Target, an ABM domain-containing protein: MSVVRIVRFKADPADTEEMLVRRAAMVDVVRAKVPGLVEARLSRLEDGTWMDQWHYRTPEDAAAAVADADRHPEVRAAFALVTDPVGEMAEIVDVR

Starting nanobody, numbered sequentially along the chain: QVQLVETGGGLVQAGGSLRLSCAASGNIFGINAMGWFRQAPGKQRELVAAISISGRTEYADSVKGRFTISRDNTKGSVYLQMNSLKPEDTAVYYCAAAVLYFTTERNAYWGRGTQVTVSS

A model of the two together, with the target as the first chain:
């Protein structure tokens, strides 16, 4: 059963380029640690809110990805630019 | 979207014990870190204990060996067992939750707090 972790967040528009650089480094670290990370898709909603969707092969992969997240400087650096994060988990029931 | 409600505070004599409980409701499945912070009068809010969804724990040095954090992931509840309480443990205790881990106060959800008073 594949799953997606969805995080909606805000960031200072002036930080957008740096946020994307830090996010790329964070994704690289997590993918190297958790091969089950299939995709990390970042979208901007109409109101300027960011929506980040991290697709994992299994719920166990999703849990492994966050278990030691605070130990990685790349993760801390990326989250330093994030405010008001709202998260949820969802089961992926169909992909075409 | 996450609401946190603390219970279990109160007055206790030094050397005594209390167990704090926090019930989370709303969209709890997006939460990795849960924990307890405390704020004594005239002091800054400080982390007491944190626990990840995988069960990894962290404690402030001042409470190590005396306090134990635990979590029920299916209920979205977090607990703090406080043993060997000291007058310096007197504070308002806040339940907190974060999507990944605790960074700044605005990046966490907060309960309203519960008072713990330890008398000598």
């Amino acid at each position: 059963m594949s799953v997606v972790r969805i995080v909606r967040f805000k960031a200072d528009p002036a930080d957008t380029e740096e946020m994307l650089v830090r996010r790329a480094a964070m994704v690289d670290v997590v993918r190297a640690k958790v091969p089950g990370l299939v995709e990390a898709r970042l979208s901007r909603l109409e109101d300027g809110t960011w929506m980040d969707q991290w697709h994992y092969r299994t719920p166990e992969d999703a849990a492994a990805a966050v278990a030691d997240a605070d130990r990685h400087p790349e993760v801390r650096a990326a989250f330093a630019l994030v405010t008001d994060p709202v998260g949820e988990m969802a089961e992926i029931v169909d992909v075409r | 979207q996450v609401q946190l409600v603390e219970t279990g505070g109160g007055l206790v004599q030094a050397g005594g014990s209390l167990r704090l409980s926090c019930a989370a409701s709303g969209n709890i499945f997006g939460i990795n870190a849960m924990g307890w912070f405390r704020q004594a009068p005239g002091k800054q809010r400080e982390l007491v204990a944190a626990i990840s969804i995988s069960g990894r724990t962290e404690y402030a040095d001042s409470v190590k060996g005396r306090f134990t954090i635990s979590r029920d992931n299916t209920k979205g509840s977090v607990y703090l067992q406080m043993n060997s309480l000291k007058p310096e443990d007197t504070a308002v205790y806040y339940c907190a939750a974060a999507v990944l881990y605790f960074t700044t106060e605005r990046n966490a959800y907060w309960g309203r707090g519960t008072q713990v008073t330890v008398s000598s």

Every structure here, and every gain, loss or lack of change in binding, is computed rather than measured.

## Variant 1: position 107

Swapping the binder's asparagine 107 to aspartate, in CDR3, weakens predicted binding relative to the starting design. The swap adds a negative charge with little change in shape, but neither design can be placed reliably on the target, so contacts cannot explain the loss.

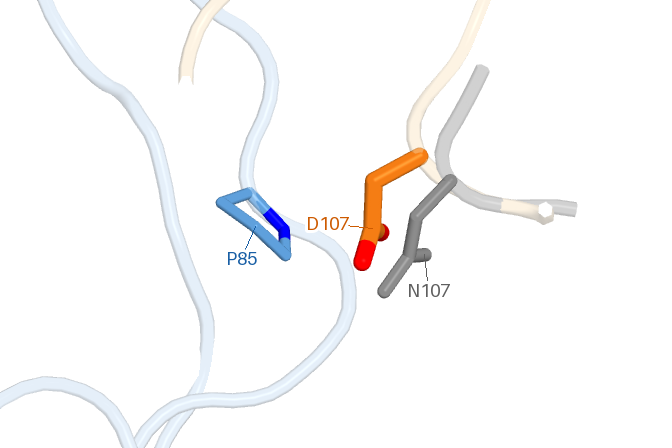
Asparagine 107 to aspartate near target Pro85, with the old binder laid onto the new pose, the old side chain in gray, the new one in orange and the target in blue. Dashes in these pictures mark polar contacts in a single prediction; some don't hold up in repeat predictions, and the text doesn't count them.

## Variant 2: positions 52, 100 and 107

This variant takes the binder's serine 52 to phenylalanine, leucine 100 to phenylalanine and asparagine 107 to methionine, and it scores below the starting design. The swaps add hydrophobic bulk to CDR2 and CDR3 without producing a dependable pose. Their separate effects are unknown.

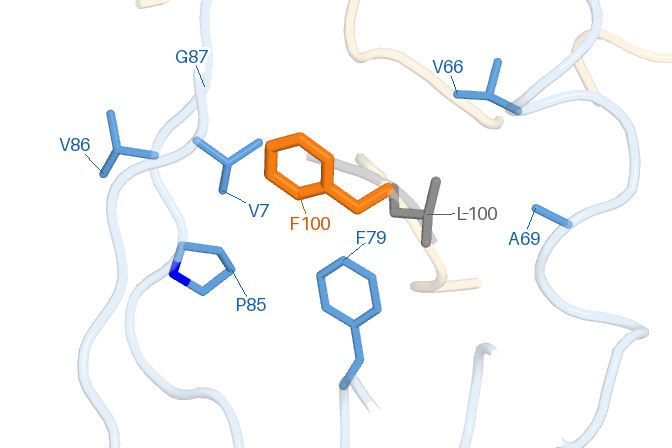
Leucine 100 to phenylalanine, with target residues including Val7, Val66, Phe79 and Pro85.

## Variant 3: positions 30, 32 and 107

With glycine 30 to histidine and asparagine 32 to methionine in CDR1, plus asparagine 107 to tryptophan in CDR3, the nanobody is predicted to bind more weakly. All three side chains grow, but the binding mode stays uncertain and offers no explanation.

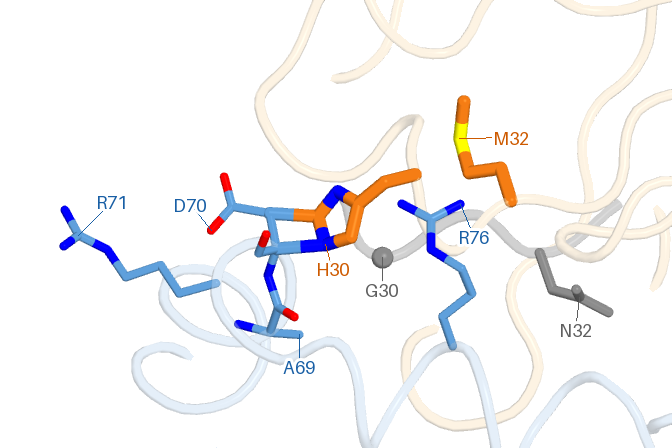
Glycine 30 to histidine and asparagine 32 to methionine, with the old binder laid onto the new pose near target Ala69, Asp70, Arg71 and Arg76.

## Variant 4: position 54

Changing the binder's serine 54 to threonine leaves predicted binding about the same. This conservative CDR2 swap keeps the hydroxyl and adds a methyl group. The pose is still unresolved, and the swap is not carried forward.

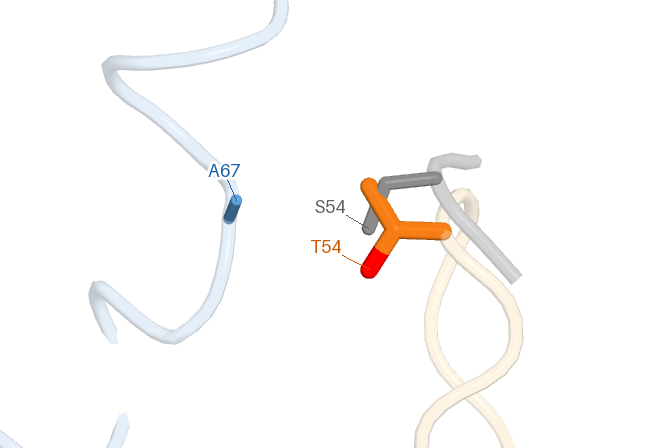
Serine 54 to threonine beside target Ala67.

## Variant 5: positions 27, 56 and 109

Together, the binder swaps asparagine 27 to serine, arginine 56 to histidine and tyrosine 109 to glutamate are expected to reduce affinity. They alter each of the three CDRs and make the net charge more negative. Without a reliable pose, the loss cannot be traced to charge or to any single position.

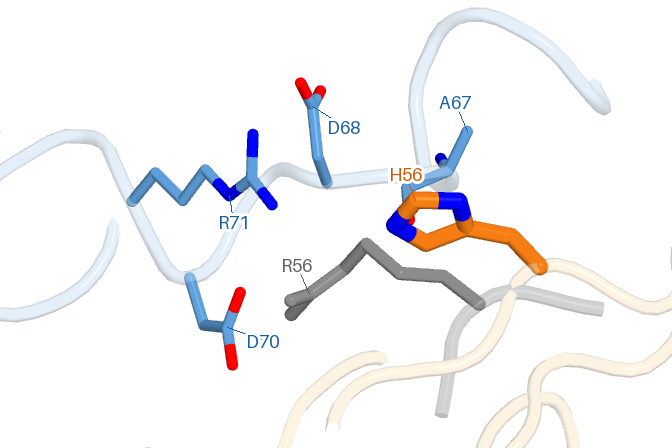
Arginine 56 to histidine, with target Ala67, Asp68, Asp70 and Arg71.

## Variant 6: position 107

On its own, the binder's asparagine 107 to tryptophan scores below the starting design. This CDR3 swap is therefore unfavorable even without its companions from variant 3, though there are no trustworthy contacts to show why.

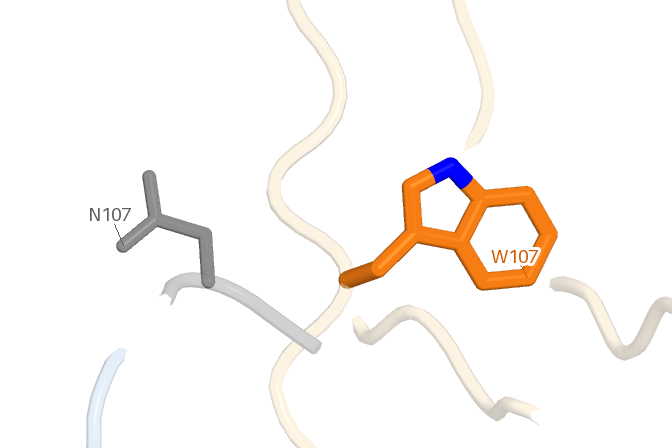
Asparagine 107 to tryptophan, with the old binder laid onto the new pose and no target residue near enough to draw.

## Variant 7: position 32

When the binder's asparagine 32 goes to valine, the modelled interaction gets weaker. CDR1 trades an amide that can form hydrogen bonds for a branched hydrocarbon, but the placement is too uncertain to identify a lost partner. The starting design remains the current lead.

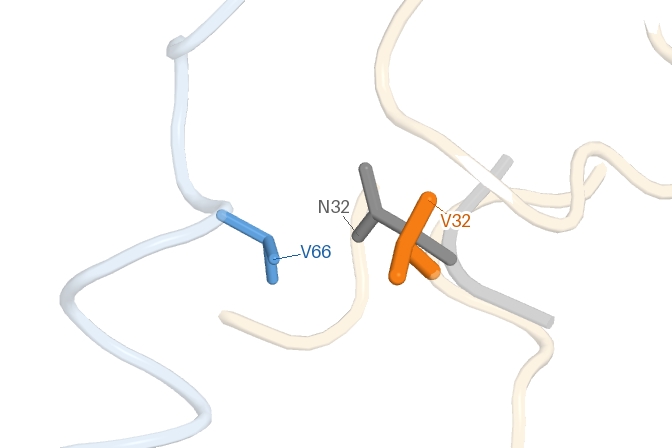
Asparagine 32 to valine beside target Val66.

## Variant 8: positions 29, 30 and 101

With phenylalanine 29 to leucine, glycine 30 to alanine and tyrosine 101 to phenylalanine, the nanobody is predicted to bind much more tightly. A well-defined pose now appears. In CDR1, Leu29 rests against target Met89 and Ala30 against target Gly87 and Glu88, all on one strand. In CDR3, Phe101 nestles among the target's helical residues Ala69, Asp70, Val75, Arg76 and Phe79.

Removing the tyrosine hydroxyl may suit this partly hydrophobic site, and alanine may make CDR1 less flexible than glycine does. This variant alone cannot divide the credit. All three swaps carry forward as the current lead.

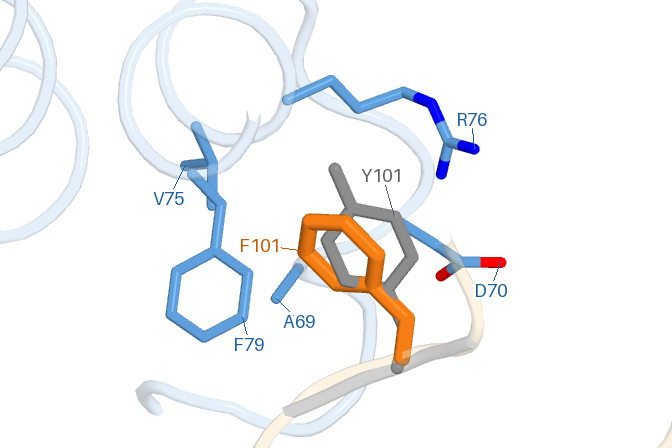
Tyrosine 101 to phenylalanine among target Ala69, Asp70, Val75, Arg76 and Phe79.

## Variant 9: position 99

Swapping the binder's valine 99 to isoleucine is expected to enhance affinity. Valine at this CDR3 position touches only target Pro85, whereas isoleucine also reaches the target's strand residues Val7, Val86 and Gly87. The extra carbon probably fills spare room while preserving the branched shape. Ile99 joins the current lead.

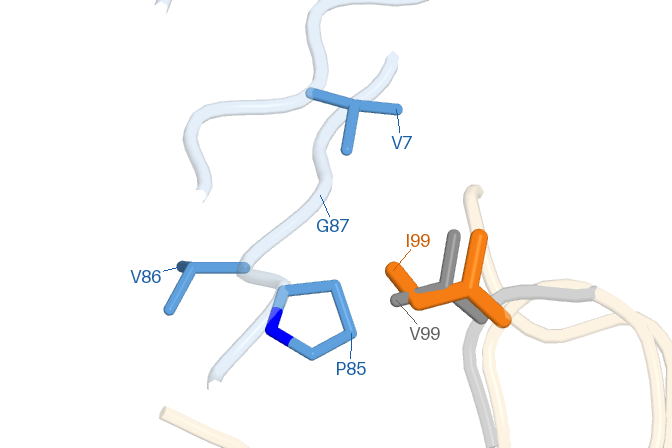
Valine 99 to isoleucine, with target Val7, Pro85, Val86 and Gly87.

## Variant 10: positions 27, 100 and 101

Combining asparagine 27 to aspartate, leucine 100 to phenylalanine and phenylalanine 101 to tryptophan in the binder makes predicted binding far weaker. In CDR1, Asn27 lies against target Glu88, and aspartate puts a like charge beside it. In CDR3, Phe100 gives up the leucine's contact with target Val66 and takes over the site that Phe101 fills in the lead, leaving Trp101 with only target Asp70.

Binder Asn107 also loses its hydrogen bonds to the backbone of target Val82 and Asp84, although binder Arg106 gains a backbone-to-backbone bond with that aspartate. Both charge repulsion and a rearrangement of CDR3 around the larger rings could contribute.

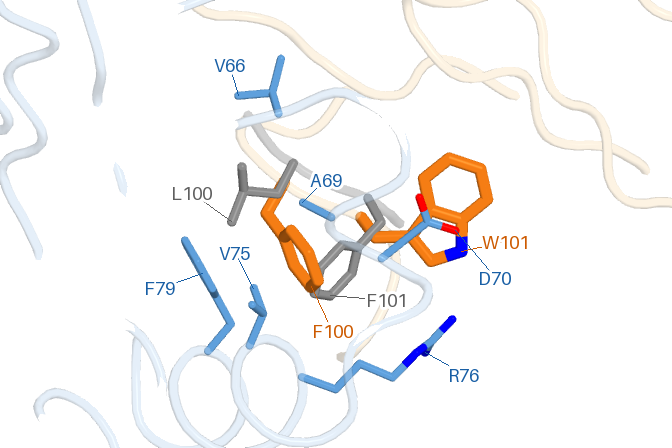
Leucine 100 to phenylalanine and phenylalanine 101 to tryptophan, with target Val66, Ala69, Asp70, Val75, Arg76 and Phe79.

## Variant 11: position 107

The binder's asparagine 107 to tyrosine scores far below the current lead. Asn107 hydrogen-bonds to the backbone of Val82 and Asp84 in a target loop and lies against the neighboring Pro85. With tyrosine, the pose is no longer reliable.

A compact, neutral amide seems to fit this stretch of backbone as a long aromatic side chain cannot. That agrees with the losses for aspartate and tryptophan, although those arise in the starting design.

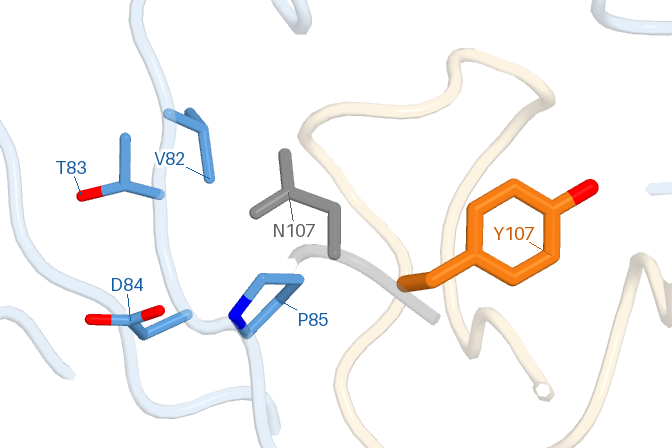
Asparagine 107 to tyrosine, with target Val82, Thr83, Asp84 and Pro85.

## Variant 12: position 56

Changing the binder's arginine 56 to tyrosine makes the modelled interaction much weaker. This CDR2 arginine forms salt bridges with Asp68 and Asp70 on a helical part of the target, while also lying against the positively charged target Arg71. Neutral tyrosine cannot form those bridges, and the variant has no settled pose. Attraction to the acids appears to outweigh the nearby like charge.

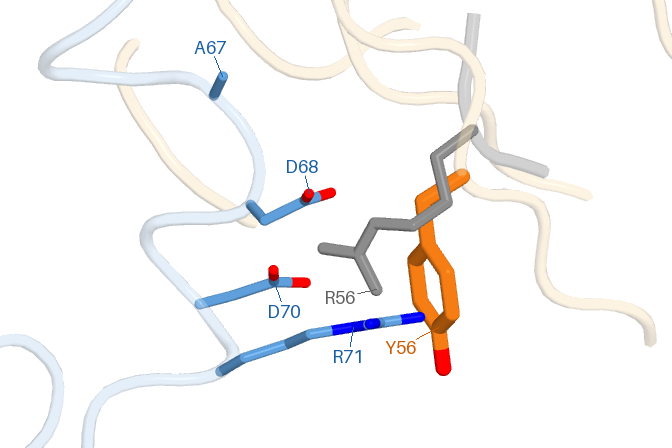
Arginine 56 to tyrosine, with target Ala67, Asp68, Asp70 and Arg71.

## Variant 13: position 32

With asparagine 32 to aspartate, the nanobody is predicted to bind far more weakly. In the lead, Asn32 touches target Val66 and hydrogen-bonds to its backbone, while the variant cannot be placed with confidence. Aspartate is almost the same size, so the likely cause is the loss of a hydrogen-bond donor, the cost of burying a charge, or both.

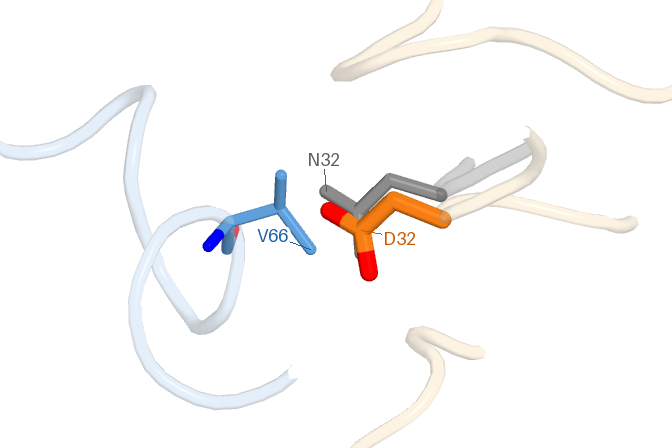
Asparagine 32 to aspartate beside target Val66.

## Variant 14: position 106

Swapping the binder's arginine 106 to lysine is expected to reduce affinity. The CDR3 arginine makes a salt bridge with Asp84 in the target loop, which lysine only grazes. Positive charge alone seems insufficient, and arginine's longer reach and broad guanidinium group probably matter.

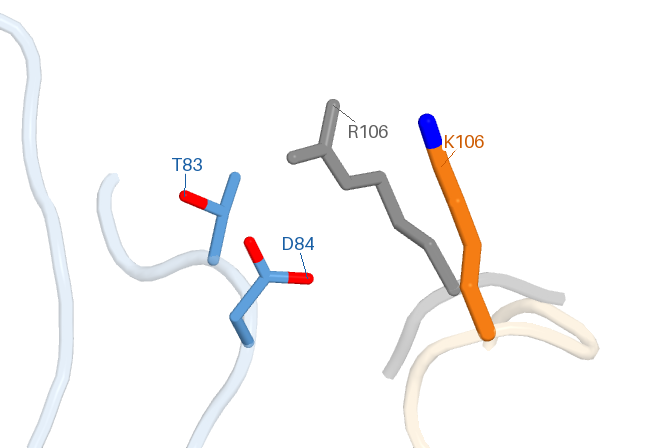
Arginine 106 to lysine, with target Thr83 and Asp84.

## Variant 15: position 32

The binder's asparagine 32 to lysine scores far below the current lead. The defined pose, with Asn32 bonded to the backbone of target Val66, gives way to an uncertain one. Lysine can donate hydrogen bonds, but it is long and charged. Taken with the valine and aspartate results, this suggests a preference for a short, neutral, polar side chain.

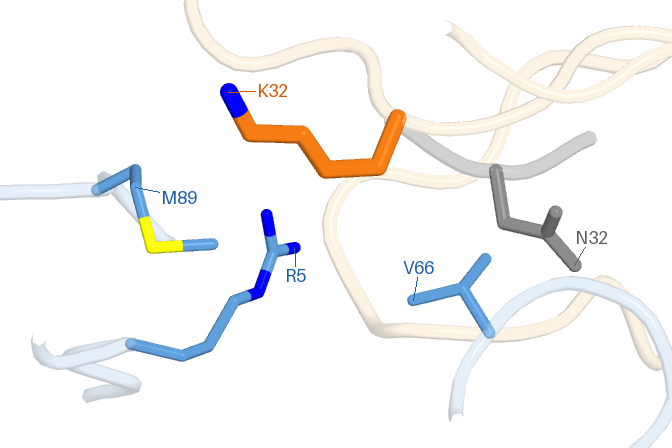
Asparagine 32 to lysine, with target Arg5, Val66 and Met89.

## Variant 16: position 54

When the binder's serine 54 goes to tryptophan, predicted binding is much weaker. The serine only brushes target Ala67, yet the variant has no dependable pose. With so little contact to lose, crowding against the target helix is a plausible cause. The much smaller threonine, by comparison, is tolerated in the starting design.

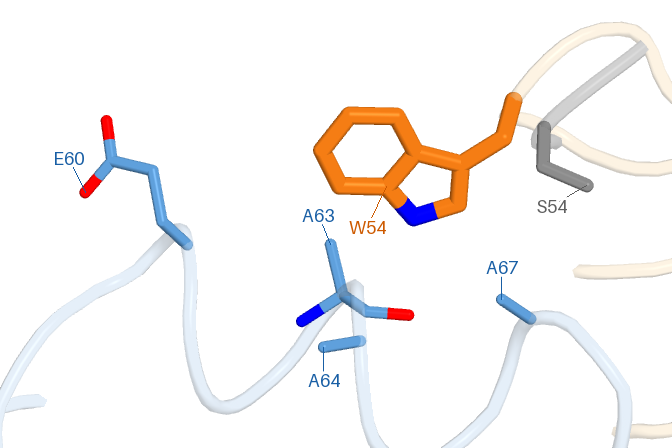
Serine 54 to tryptophan, with target Glu60, Ala63, Ala64 and Ala67.

## Variant 17: position 101

Returning the binder's phenylalanine 101 to tyrosine weakens the modelled interaction. Tyrosine still touches target Asp70 and Arg76 but loses the nonpolar target residues Ala69, Val75 and Phe79. Its hydroxyl probably keeps the ring from settling among them. This reversal supports a contribution from Phe101 in variant 8, without showing that it accounts for the whole gain.

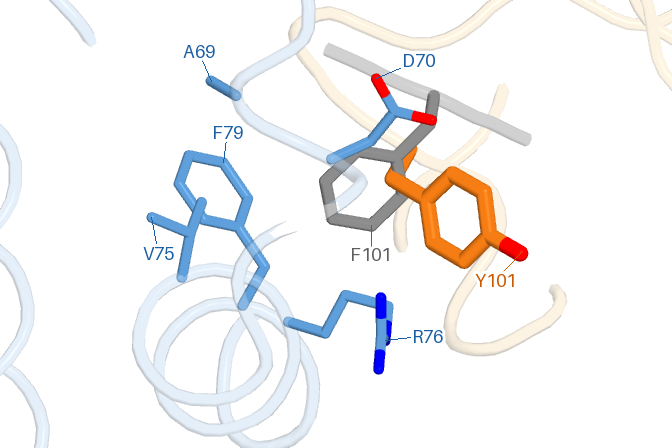
Phenylalanine 101 to tyrosine among target Ala69, Asp70, Val75, Arg76 and Phe79.

## Variant 18: position 99

Changing the binder's isoleucine 99 to phenylalanine is expected to reduce affinity sharply. Isoleucine fits against target Val7, Pro85, Val86 and Gly87, whereas phenylalanine leaves the binding mode unresolved. The space seems large enough for one carbon more than valine, but not for a rigid aromatic ring.

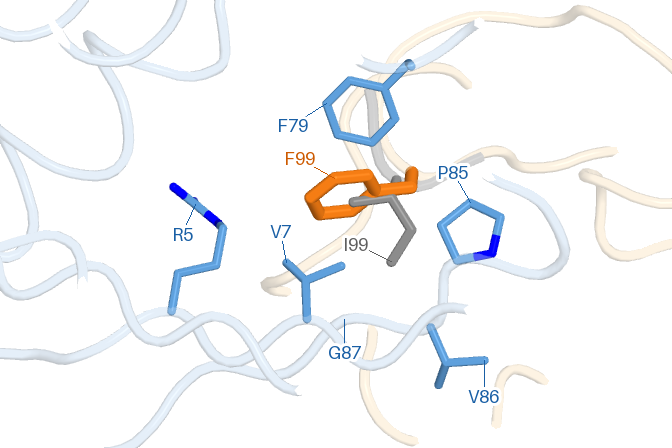
Isoleucine 99 to phenylalanine, with target Arg5, Val7, Phe79, Pro85, Val86 and Gly87.

## Variant 19: position 53

With isoleucine 53 to arginine in CDR2, the nanobody is predicted to bind more tightly. The isoleucine has only a glancing contact with target Val66, and the arginine has no consistent partner, so direct contacts do not explain the gain.

Elsewhere, binder Ile99 gains a hydrogen bond from its backbone to target Arg5 and a contact with target Phe79, while losing target Val86. A small shift in how the binder sits may be responsible. Arg53 is kept.

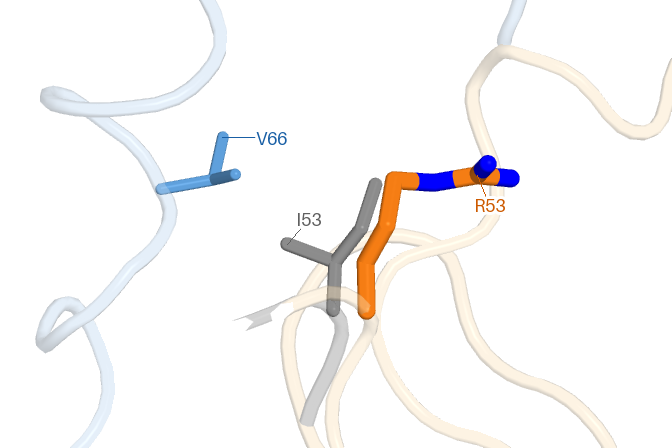
Isoleucine 53 to arginine near target Val66.

## The resulting design

The best design overall is variant 19, which is predicted to bind much more tightly than the start and has a confidently modelled interface. It carries phenylalanine 29 to leucine, glycine 30 to alanine, isoleucine 53 to arginine, valine 99 to isoleucine and tyrosine 101 to phenylalanine.

Final sequence: QVQLVETGGGLVQAGGSLRLSCAASGNILAINAMGWFRQAPGKQRELVAAISRSGRTEYADSVKGRFTISRDNTKGSVYLQMNSLKPEDTAVYYCAAAILFFTTERNAYWGRGTQVTVSS

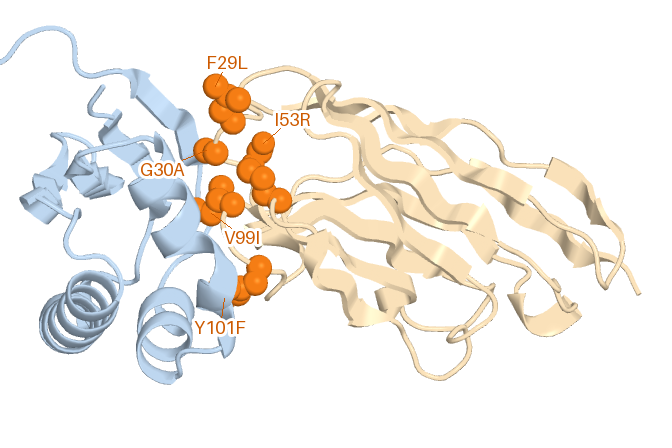
The whole final complex, with the target in pale blue, the binder in pale orange and the side chains that differ from the start as orange spheres.

## What the target wants from a binder

The predictions favor a closely fitted hydrophobic core in CDR3. Binder Ile99 meets target Val7, Phe79 and Pro85, binder Leu100 meets target Val66 and Phe79, and binder Phe101 fills the helical site around target Ala69, Val75 and Phe79. Isoleucine is preferred over valine or phenylalanine at 99, and phenylalanine over tyrosine at 101. The binder's Leu29 and Ala30 add nonpolar packing along the target strand from Gly87 to Met89, though neither is tested alone.

Around this core, the predictions favor specific polar side chains on the binder: asparagines at 32 and 107 to bond with the target backbone, arginine at 56 for target Asp68 and Asp70, and arginine at 106 for target Asp84. Arginine is also favored at 53, apparently through an indirect effect.

The binder swaps they disfavor are aromatic bulk at 54, 99 or 107, a charge of either sign at 32, aspartate at 107, and replacements that break the salt bridges at 56 or 106. Larger side chains at 100 and 101 and an acid at 27 also warrant caution, although the evidence against them comes only from combined swaps.